Nanobody design against a Bacillaceae cytosolic protein

Target, a cytosolic protein from Bacillaceae (possibly one domain of it): MDQINHTGLISGMNDLSQLEAAVKSAQKMVGSATMQMDSEAMNHAKKAIDDAKSIMNRVNQTGVDQDLIQQQEKLLDQCEHQLIEAKDS

Starting nanobody, numbered sequentially along the chain: QVQLVESGGGLVQVGGSLRLSCVVSGSVSNIIYIGWYRQAPGKRREMVADIFSSGTIFYAGSVKGRFTISRDNAKKTSYLQMNNVKPEDTGVYYCRLLSRDSYWGQGTQVTVSS

Predicted structure:
């Protein structure tokens, strides 16, 4: 008897959508911060990255496809890399 | 408390290969990445390659396809395999560990001769 929990599946997809939205927000903040080269804006962008990582850790525990989570993780690593490069310039 | 020690630098002929090592000693938590940087005479220090704790890797365009970064977490060591080296690869190579703070080694000299 294999019953798929529709509430659990919908919750897992909503959590992934929340992660994707957080990653997009981090991407926008990093882009803005690196254009401004302002330390306060860079700190806020770092916070957005960290917030998205927290969401990712929670979503990772829900059984969502690991490939989908890894795609978002790579995007966050790209954000972190860009921010580090801007701070080193 | 935390120390990074680079090794493996030296003289290498154009087109040759060299492998650099960076050993981390001491305790560091919440590591974001470990990376390799280089500084040529009269130039700013530049990123060469880094590897994030997730395994994500980035390379500078000038070394992509020629250099490979890797790590051995059990040995707390990062490696930079330098293949098909060019004169512009000459410089002091630094290991960097980024966590809450940034930690740097003292560097190892790489000299590419024709």
């Amino acid at each position: 008897m294999d019953q798929i929990n529709h509430t659990g599946l919908i919750s897992g997809m909503n959590d992934l959508s929340q992660l994707e939205a957080a990653v997009k927000s981090a991407q926008k903040m990093v882009g803005s911060a690196t254009m401004q080269m302002d330390s306060e804006a860079m700190n806020h962008a770092k916070k957005a990255i960290d917030d998205a990582k927290s969401i990712m850790n929670r979503v990772n525990q829900t059984g969502v496809d690991q490939d989908l989570i890894q795609q978002q993780e790579k995007l966050l690593d790209q954000c972190e890399h860009q921010l580090i490069e801007a701070k080193d310039s | 408390q935390v120390q990074l020690v680079e090794s493996g630098g030296g003289l290498v002929q154009v087109g040759g290969s060299l492998r650099l090592s960076c050993v981390v000693s001491g305790s560091v938590s919440n590591i974001i990445y470990i990376g390799w940087y280089r500084q040529a005479p009269g130039k700013r220090r530049e990123m060469v390659a880094d590897i994030f704790s997730s395994g994500t890797i980035f390379y500078a365009g000038s070394v992509k396809g020629r250099f490979t970064i890797s790590r051995d977490n059990a040995k707390k060591t990062s490696y930079l395999q330098m293949n098909n080296v060019k004169p512009e690869d000459t410089g002091v190579y630094y290991c960097r560990l980024l966590s809450r703070d940034s930690y740097w080694g003292q560097g190892t000299q790489v000299t590419v001769s024709s």

All structures and effects on binding here come from computational prediction, so they are plausible estimates rather than measurements.

The first candidate, I32E, is predicted to be beneficial. In the binder's CDR1, Ile32 rests against target Glu80, whereas Glu32 forms a salt bridge with target Lys53. Pairing opposite charges probably suits this spot better than placing a hydrocarbon beside an acid. This candidate becomes the working design.

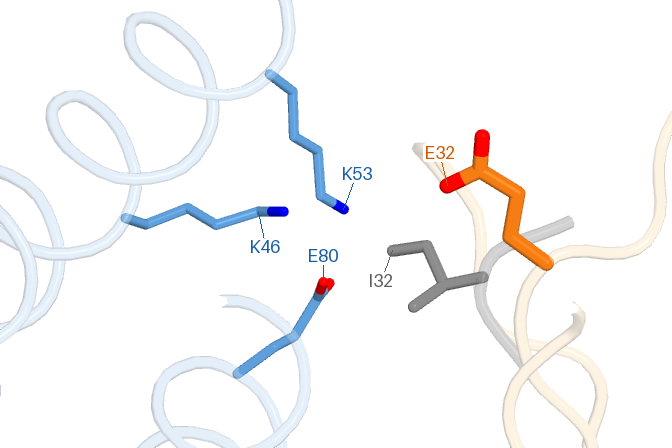
I32E near target Lys46, Lys53 and Glu80, with the old side chain gray, the new one orange and target residues blue. These views use one predicted model apiece and draw its polar contacts as dashes; some don't hold up in repeat predictions, and the text doesn't count them.

S54L gives a much poorer predicted binder. Ser54 in CDR2 touches target Glu73 and hydrogen-bonds to target Asp77. Leucine keeps the first contact but has no hydroxyl for the second, and apparently offers too little in exchange. Ser54 stays.

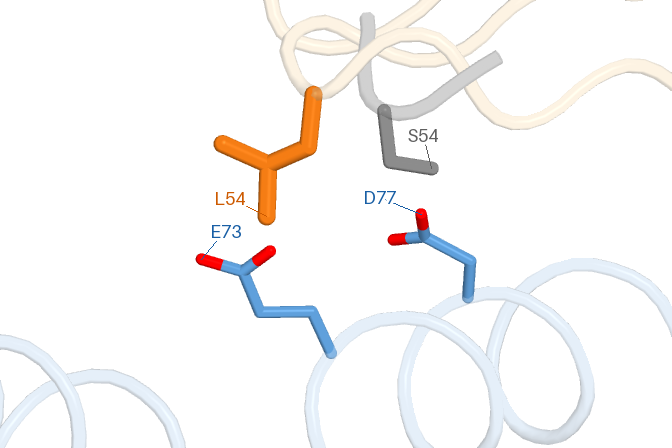
S54L with target Glu73 and Asp77.

The CDR2 combination D50S/T56W/F58L is predicted to be strongly deleterious. In the working design, Asp50 hydrogen-bonds to target His81, Thr56 contacts and hydrogen-bonds to target Asp77, and Phe58 lies against target Asp77, Gln78 and His81. The candidate has no reliable placement on the target, so its new contacts are unknown, and it is dropped.

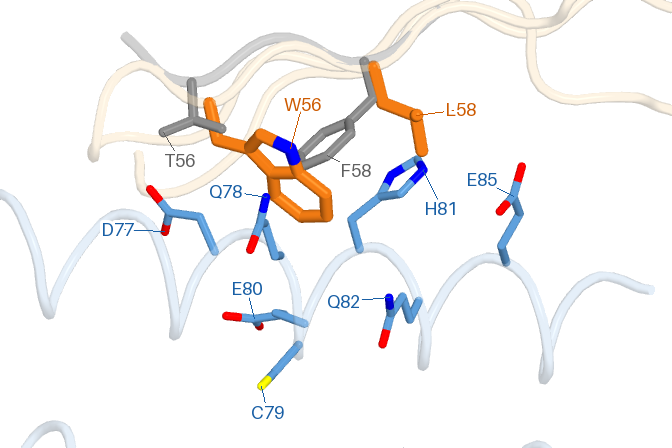
T56W and F58L overlaid on the earlier pose, near target Asp77, Gln78 and His81.

F58L alone is also a far poorer predicted binder, with no dependable pose. Leucine is hydrophobic but lacks the flat ring that Phe58 lays over target Gln78 and His81, so shape likely matters. This substitution could be enough to explain the previous result, and Phe58 is kept.

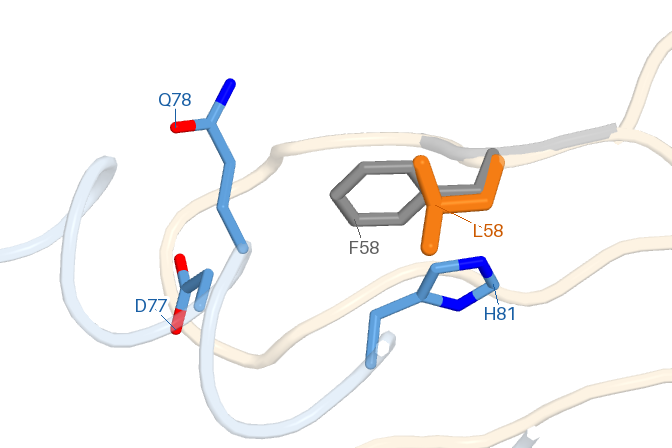
F58L overlaid on the earlier pose, with target Asp77, Gln78 and His81.

In CDR3, L98R is predicted to be highly deleterious. Leu98 makes a hydrophobic contact with target Ile84, while the arginine variant cannot be placed with confidence. A long, charged side chain is presumably a poor partner for isoleucine, and Leu98 remains.

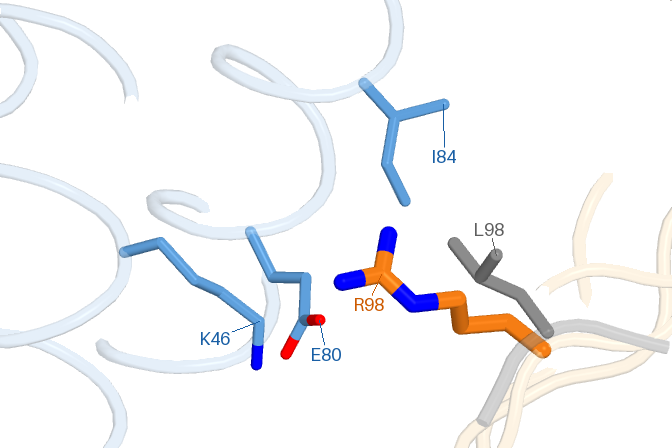
L98R with target Lys46, Glu80 and Ile84.

D50S/F52E/R96Q makes a much poorer predicted binder and is set aside. It alters Asp50's link to target His81, removes the CDR2 ring of Phe52 from target Asp77, Glu80 and His81, and gives up the salt bridge from Arg96 in CDR3 to target Asp88. No trustworthy pose emerges. Glu52 may be repelled by the nearby acids, but the effects cannot be separated.

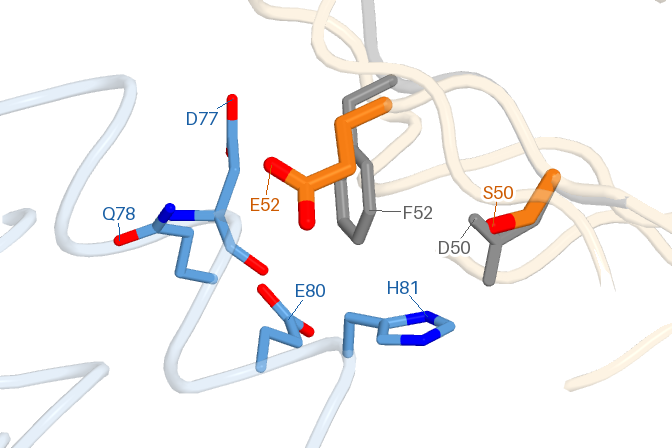
F52E and D50S overlaid on the earlier pose, near target Asp77, Glu80 and His81.

Y33I, in CDR1, is predicted to be deleterious. Tyr33 sits against target Ile84, whereas Ile33 only grazes that residue and Glu80. Binder Asp50 gains packing on target His81, apparently without making up the difference. Isoleucine, which branches close to the backbone, may be the wrong shape to reach Ile84, so Tyr33 stays.

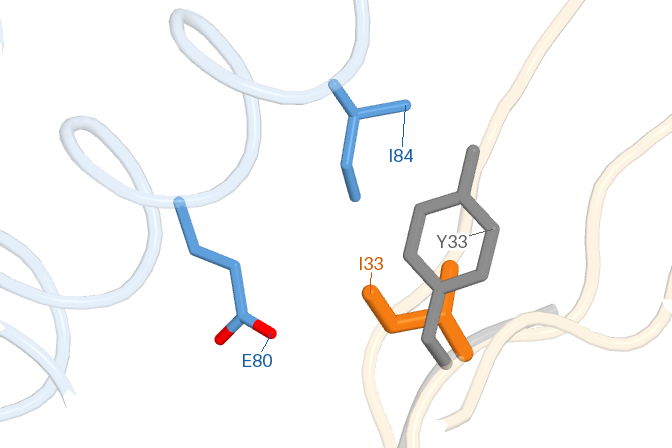
Y33I with target Glu80 and Ile84.

The candidate T56I/F58Q/R96A is a far poorer predicted binder. It takes away the hydroxyl bonded to target Asp77, the ring over target His81 and the charge paired with target Asp88. Its pose is too uncertain to show which loss matters most, and none of the substitutions is kept.

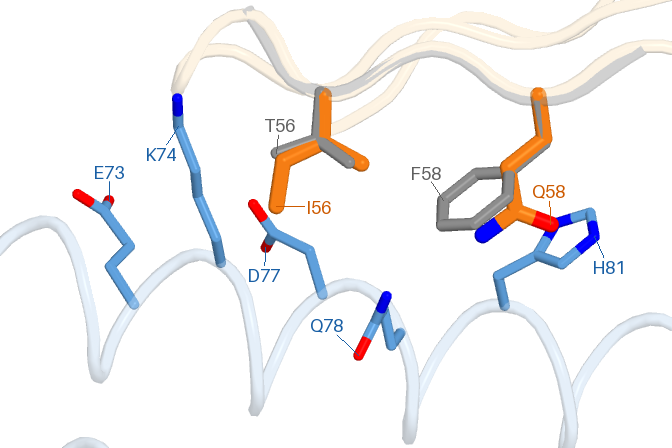
F58Q and T56I overlaid on the earlier pose, near target Asp77, Gln78 and His81.

Y33S/F52L/L98E is predicted to be strongly deleterious and is discarded. Tyr33 and Leu98, both partners of target Ile84, become polar, and Phe52 loses its ring beside target His81. Stripping the hydrophobic cover from Ile84 is a plausible cause, though there is no credible pose to confirm it.

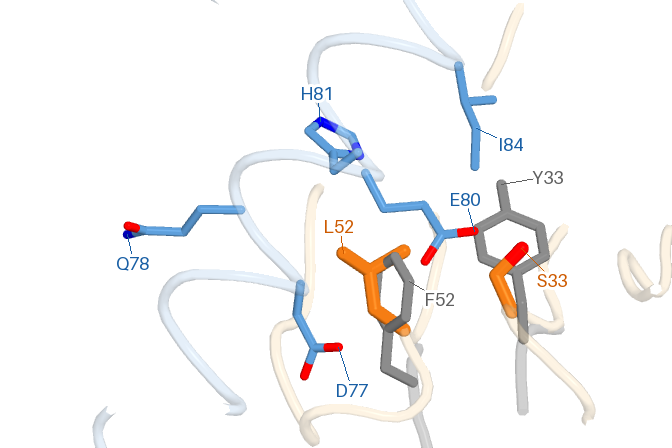
F52L and Y33S overlaid on the earlier pose, near target Glu80, His81 and Ile84.

With E32R/S54N/T56I, the result is a much poorer predicted binder whose position on the target is unresolved. Arg32 reverses the charge facing target Lys53, while the other substitutions remove the Ser54 and Thr56 hydroxyls that bond to target Asp77. Either effect could contribute, and the working design is unchanged.

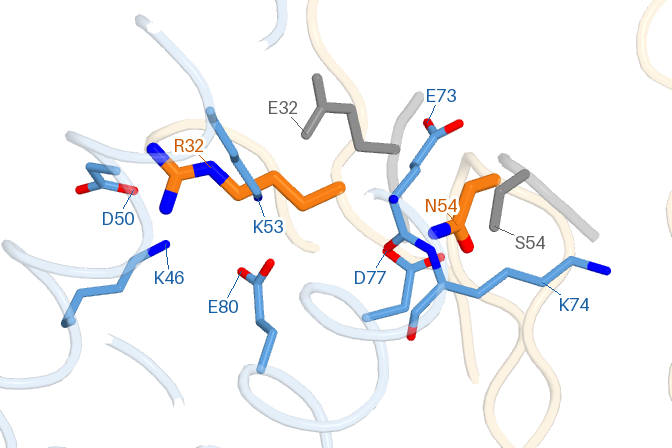
E32R and S54N overlaid on the earlier pose, near target Lys53, Glu73 and Asp77.

R96N is predicted to be severely deleterious. Asparagine is shorter than arginine and uncharged, so it cannot reproduce the salt bridge to target Asp88, and no convincing pose is found. This single substitution suggests that the ion pair is an important anchor. Arg96 is retained.

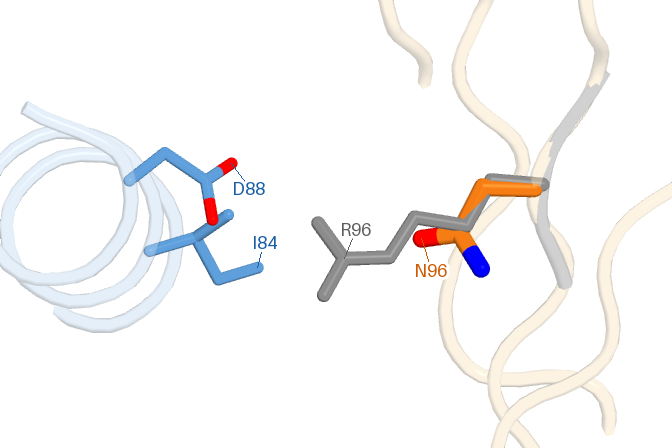
R96N overlaid on the earlier pose, with target Ile84 and Asp88.

F58H likewise yields a far poorer predicted binder, again without a reliable pose. Histidine keeps a flat ring, but one smaller and more polar than that of Phe58. Taken with F58L, this suggests that the surface around target Gln78 and His81 prefers a side chain both aromatic and hydrophobic. Phe58 stays.

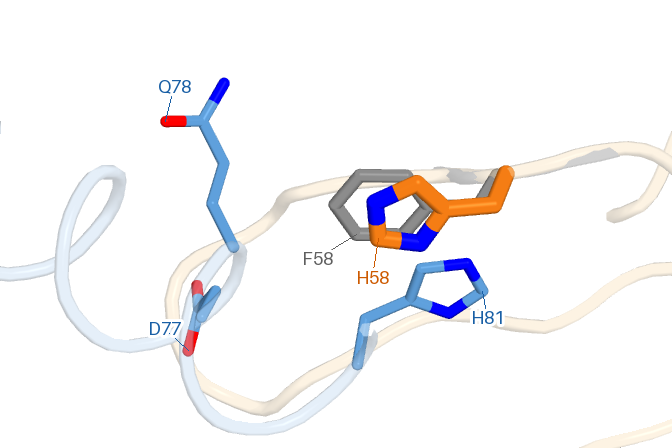
F58H overlaid on the earlier pose, with target Asp77, Gln78 and His81.

E32A/F52L/S54W is predicted to be beneficial and becomes the working design. Ala32 gives up the salt bridge to target Lys53 and makes no stable contact, while Leu52 preserves Phe52's packing on target Asp77, Glu80 and His81. Trp54 spreads across target Lys53, Met56, Glu73, Leu76 and Asp77. The Ser54 hydroxyl is gone, but the binder backbone at Ser53, Trp54, Gly55 and Thr56 now hydrogen-bonds to target Asp77, which loses contact with Phe58.

The large indole and the backbone bonds may supply the compensation that Leu54 lacked. Because the substitutions arrive together, however, none can be credited individually.

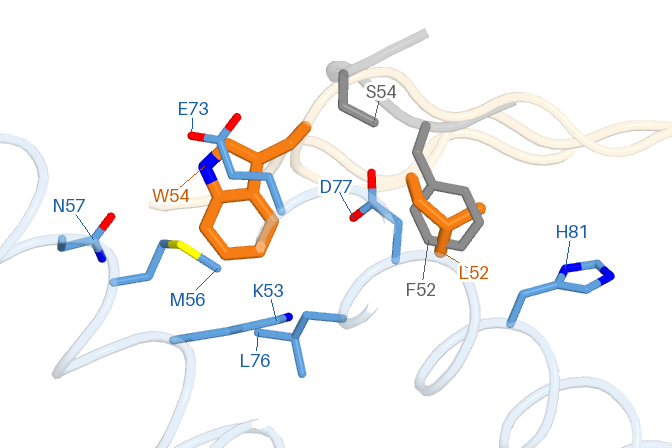
S54W and F52L near target Lys53, Met56, Glu73, Leu76, Asp77 and His81.

L98G produces a much poorer predicted binder with no well-defined pose. Glycine leaves no side chain to meet target Ile84 and may also loosen CDR3. As with L98R, the likely problem is the loss of a hydrophobic partner for Ile84, and Leu98 is kept.

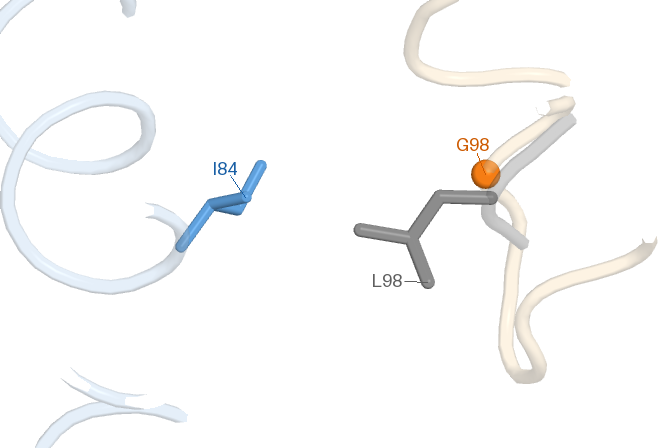
L98G overlaid on the earlier pose, with target Ile84.

Y33L is a better predicted binder and is carried forward. Like tyrosine, Leu33 packs against target Ile84. Binder Asp50 gains packing on target His81, while framework Tyr37 loses its hydrogen bond to target Asp88. The Asp50 contact also appeared with Y33I, so the contacts do not fully explain the gain. Leucine may fit Ile84 better than isoleucine does, although the two were tried in different working designs.

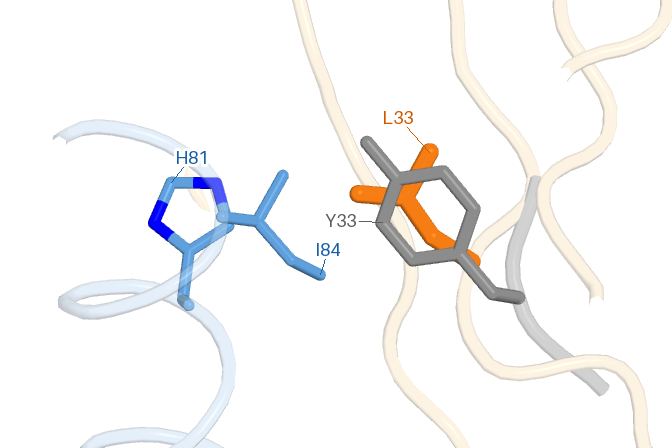
Y33L with target His81 and Ile84.

W54P is predicted to be strongly deleterious, and Trp54 remains. Proline removes the indole's broad contact, including that with target Met56 and Leu76, and has no backbone NH to offer target Asp77. It may also distort the CDR2 turn, but the pose is too uncertain to tell.

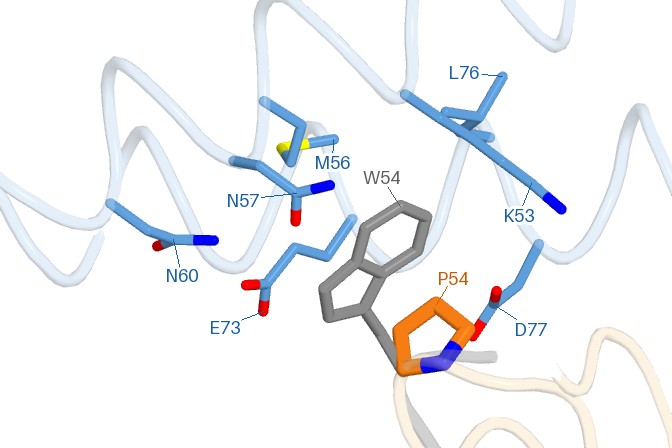
W54P overlaid on the earlier pose, near target Met56, Leu76 and Asp77.

The best design overall is I32A/Y33L/F52L/S54W relative to the start. It is a far better predicted binder than the starting nanobody, with a confidently modelled interface.

Final sequence: QVQLVESGGGLVQVGGSLRLSCVVSGSVSNIALIGWYRQAPGKRREMVADILSWGTIFYAGSVKGRFTISRDNAKKTSYLQMNNVKPEDTGVYYCRLLSRDSYWGQGTQVTVSS

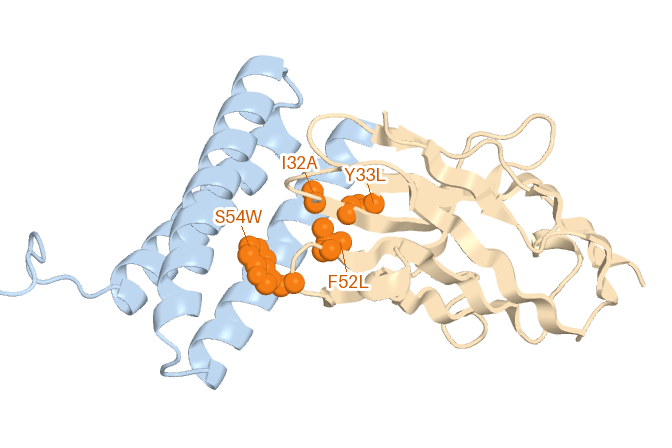
The final complex, with the target pale blue, the binder pale orange and side chains that differ from the start as orange spheres.

On this helical target surface, the predictions favor a CDR2 turn that surrounds target Asp77 with hydrogen bonds, from the backbone of binder residues 53 to 56 and the Thr56 hydroxyl. The best design pairs this with tryptophan at 54, reaching target Met56 and Leu76, and a hydrogen bond from binder Ser53 to target Lys53. Around target His81, the predictions favor phenylalanine at binder position 58, with leucine at 52 and Asp50 alongside, though those two were never varied alone. Target Ile84 is best served by leucines at 33 and 98, and target Asp88 by the long, positive Arg96. Glutamate at 32 is predicted to help in the starting context, but the best design does without it.

The predictions argue against leucine or proline at binder position 54, isoleucine at 33, leucine or histidine at 58, arginine or glycine at 98, and giving up the positive charge at 96.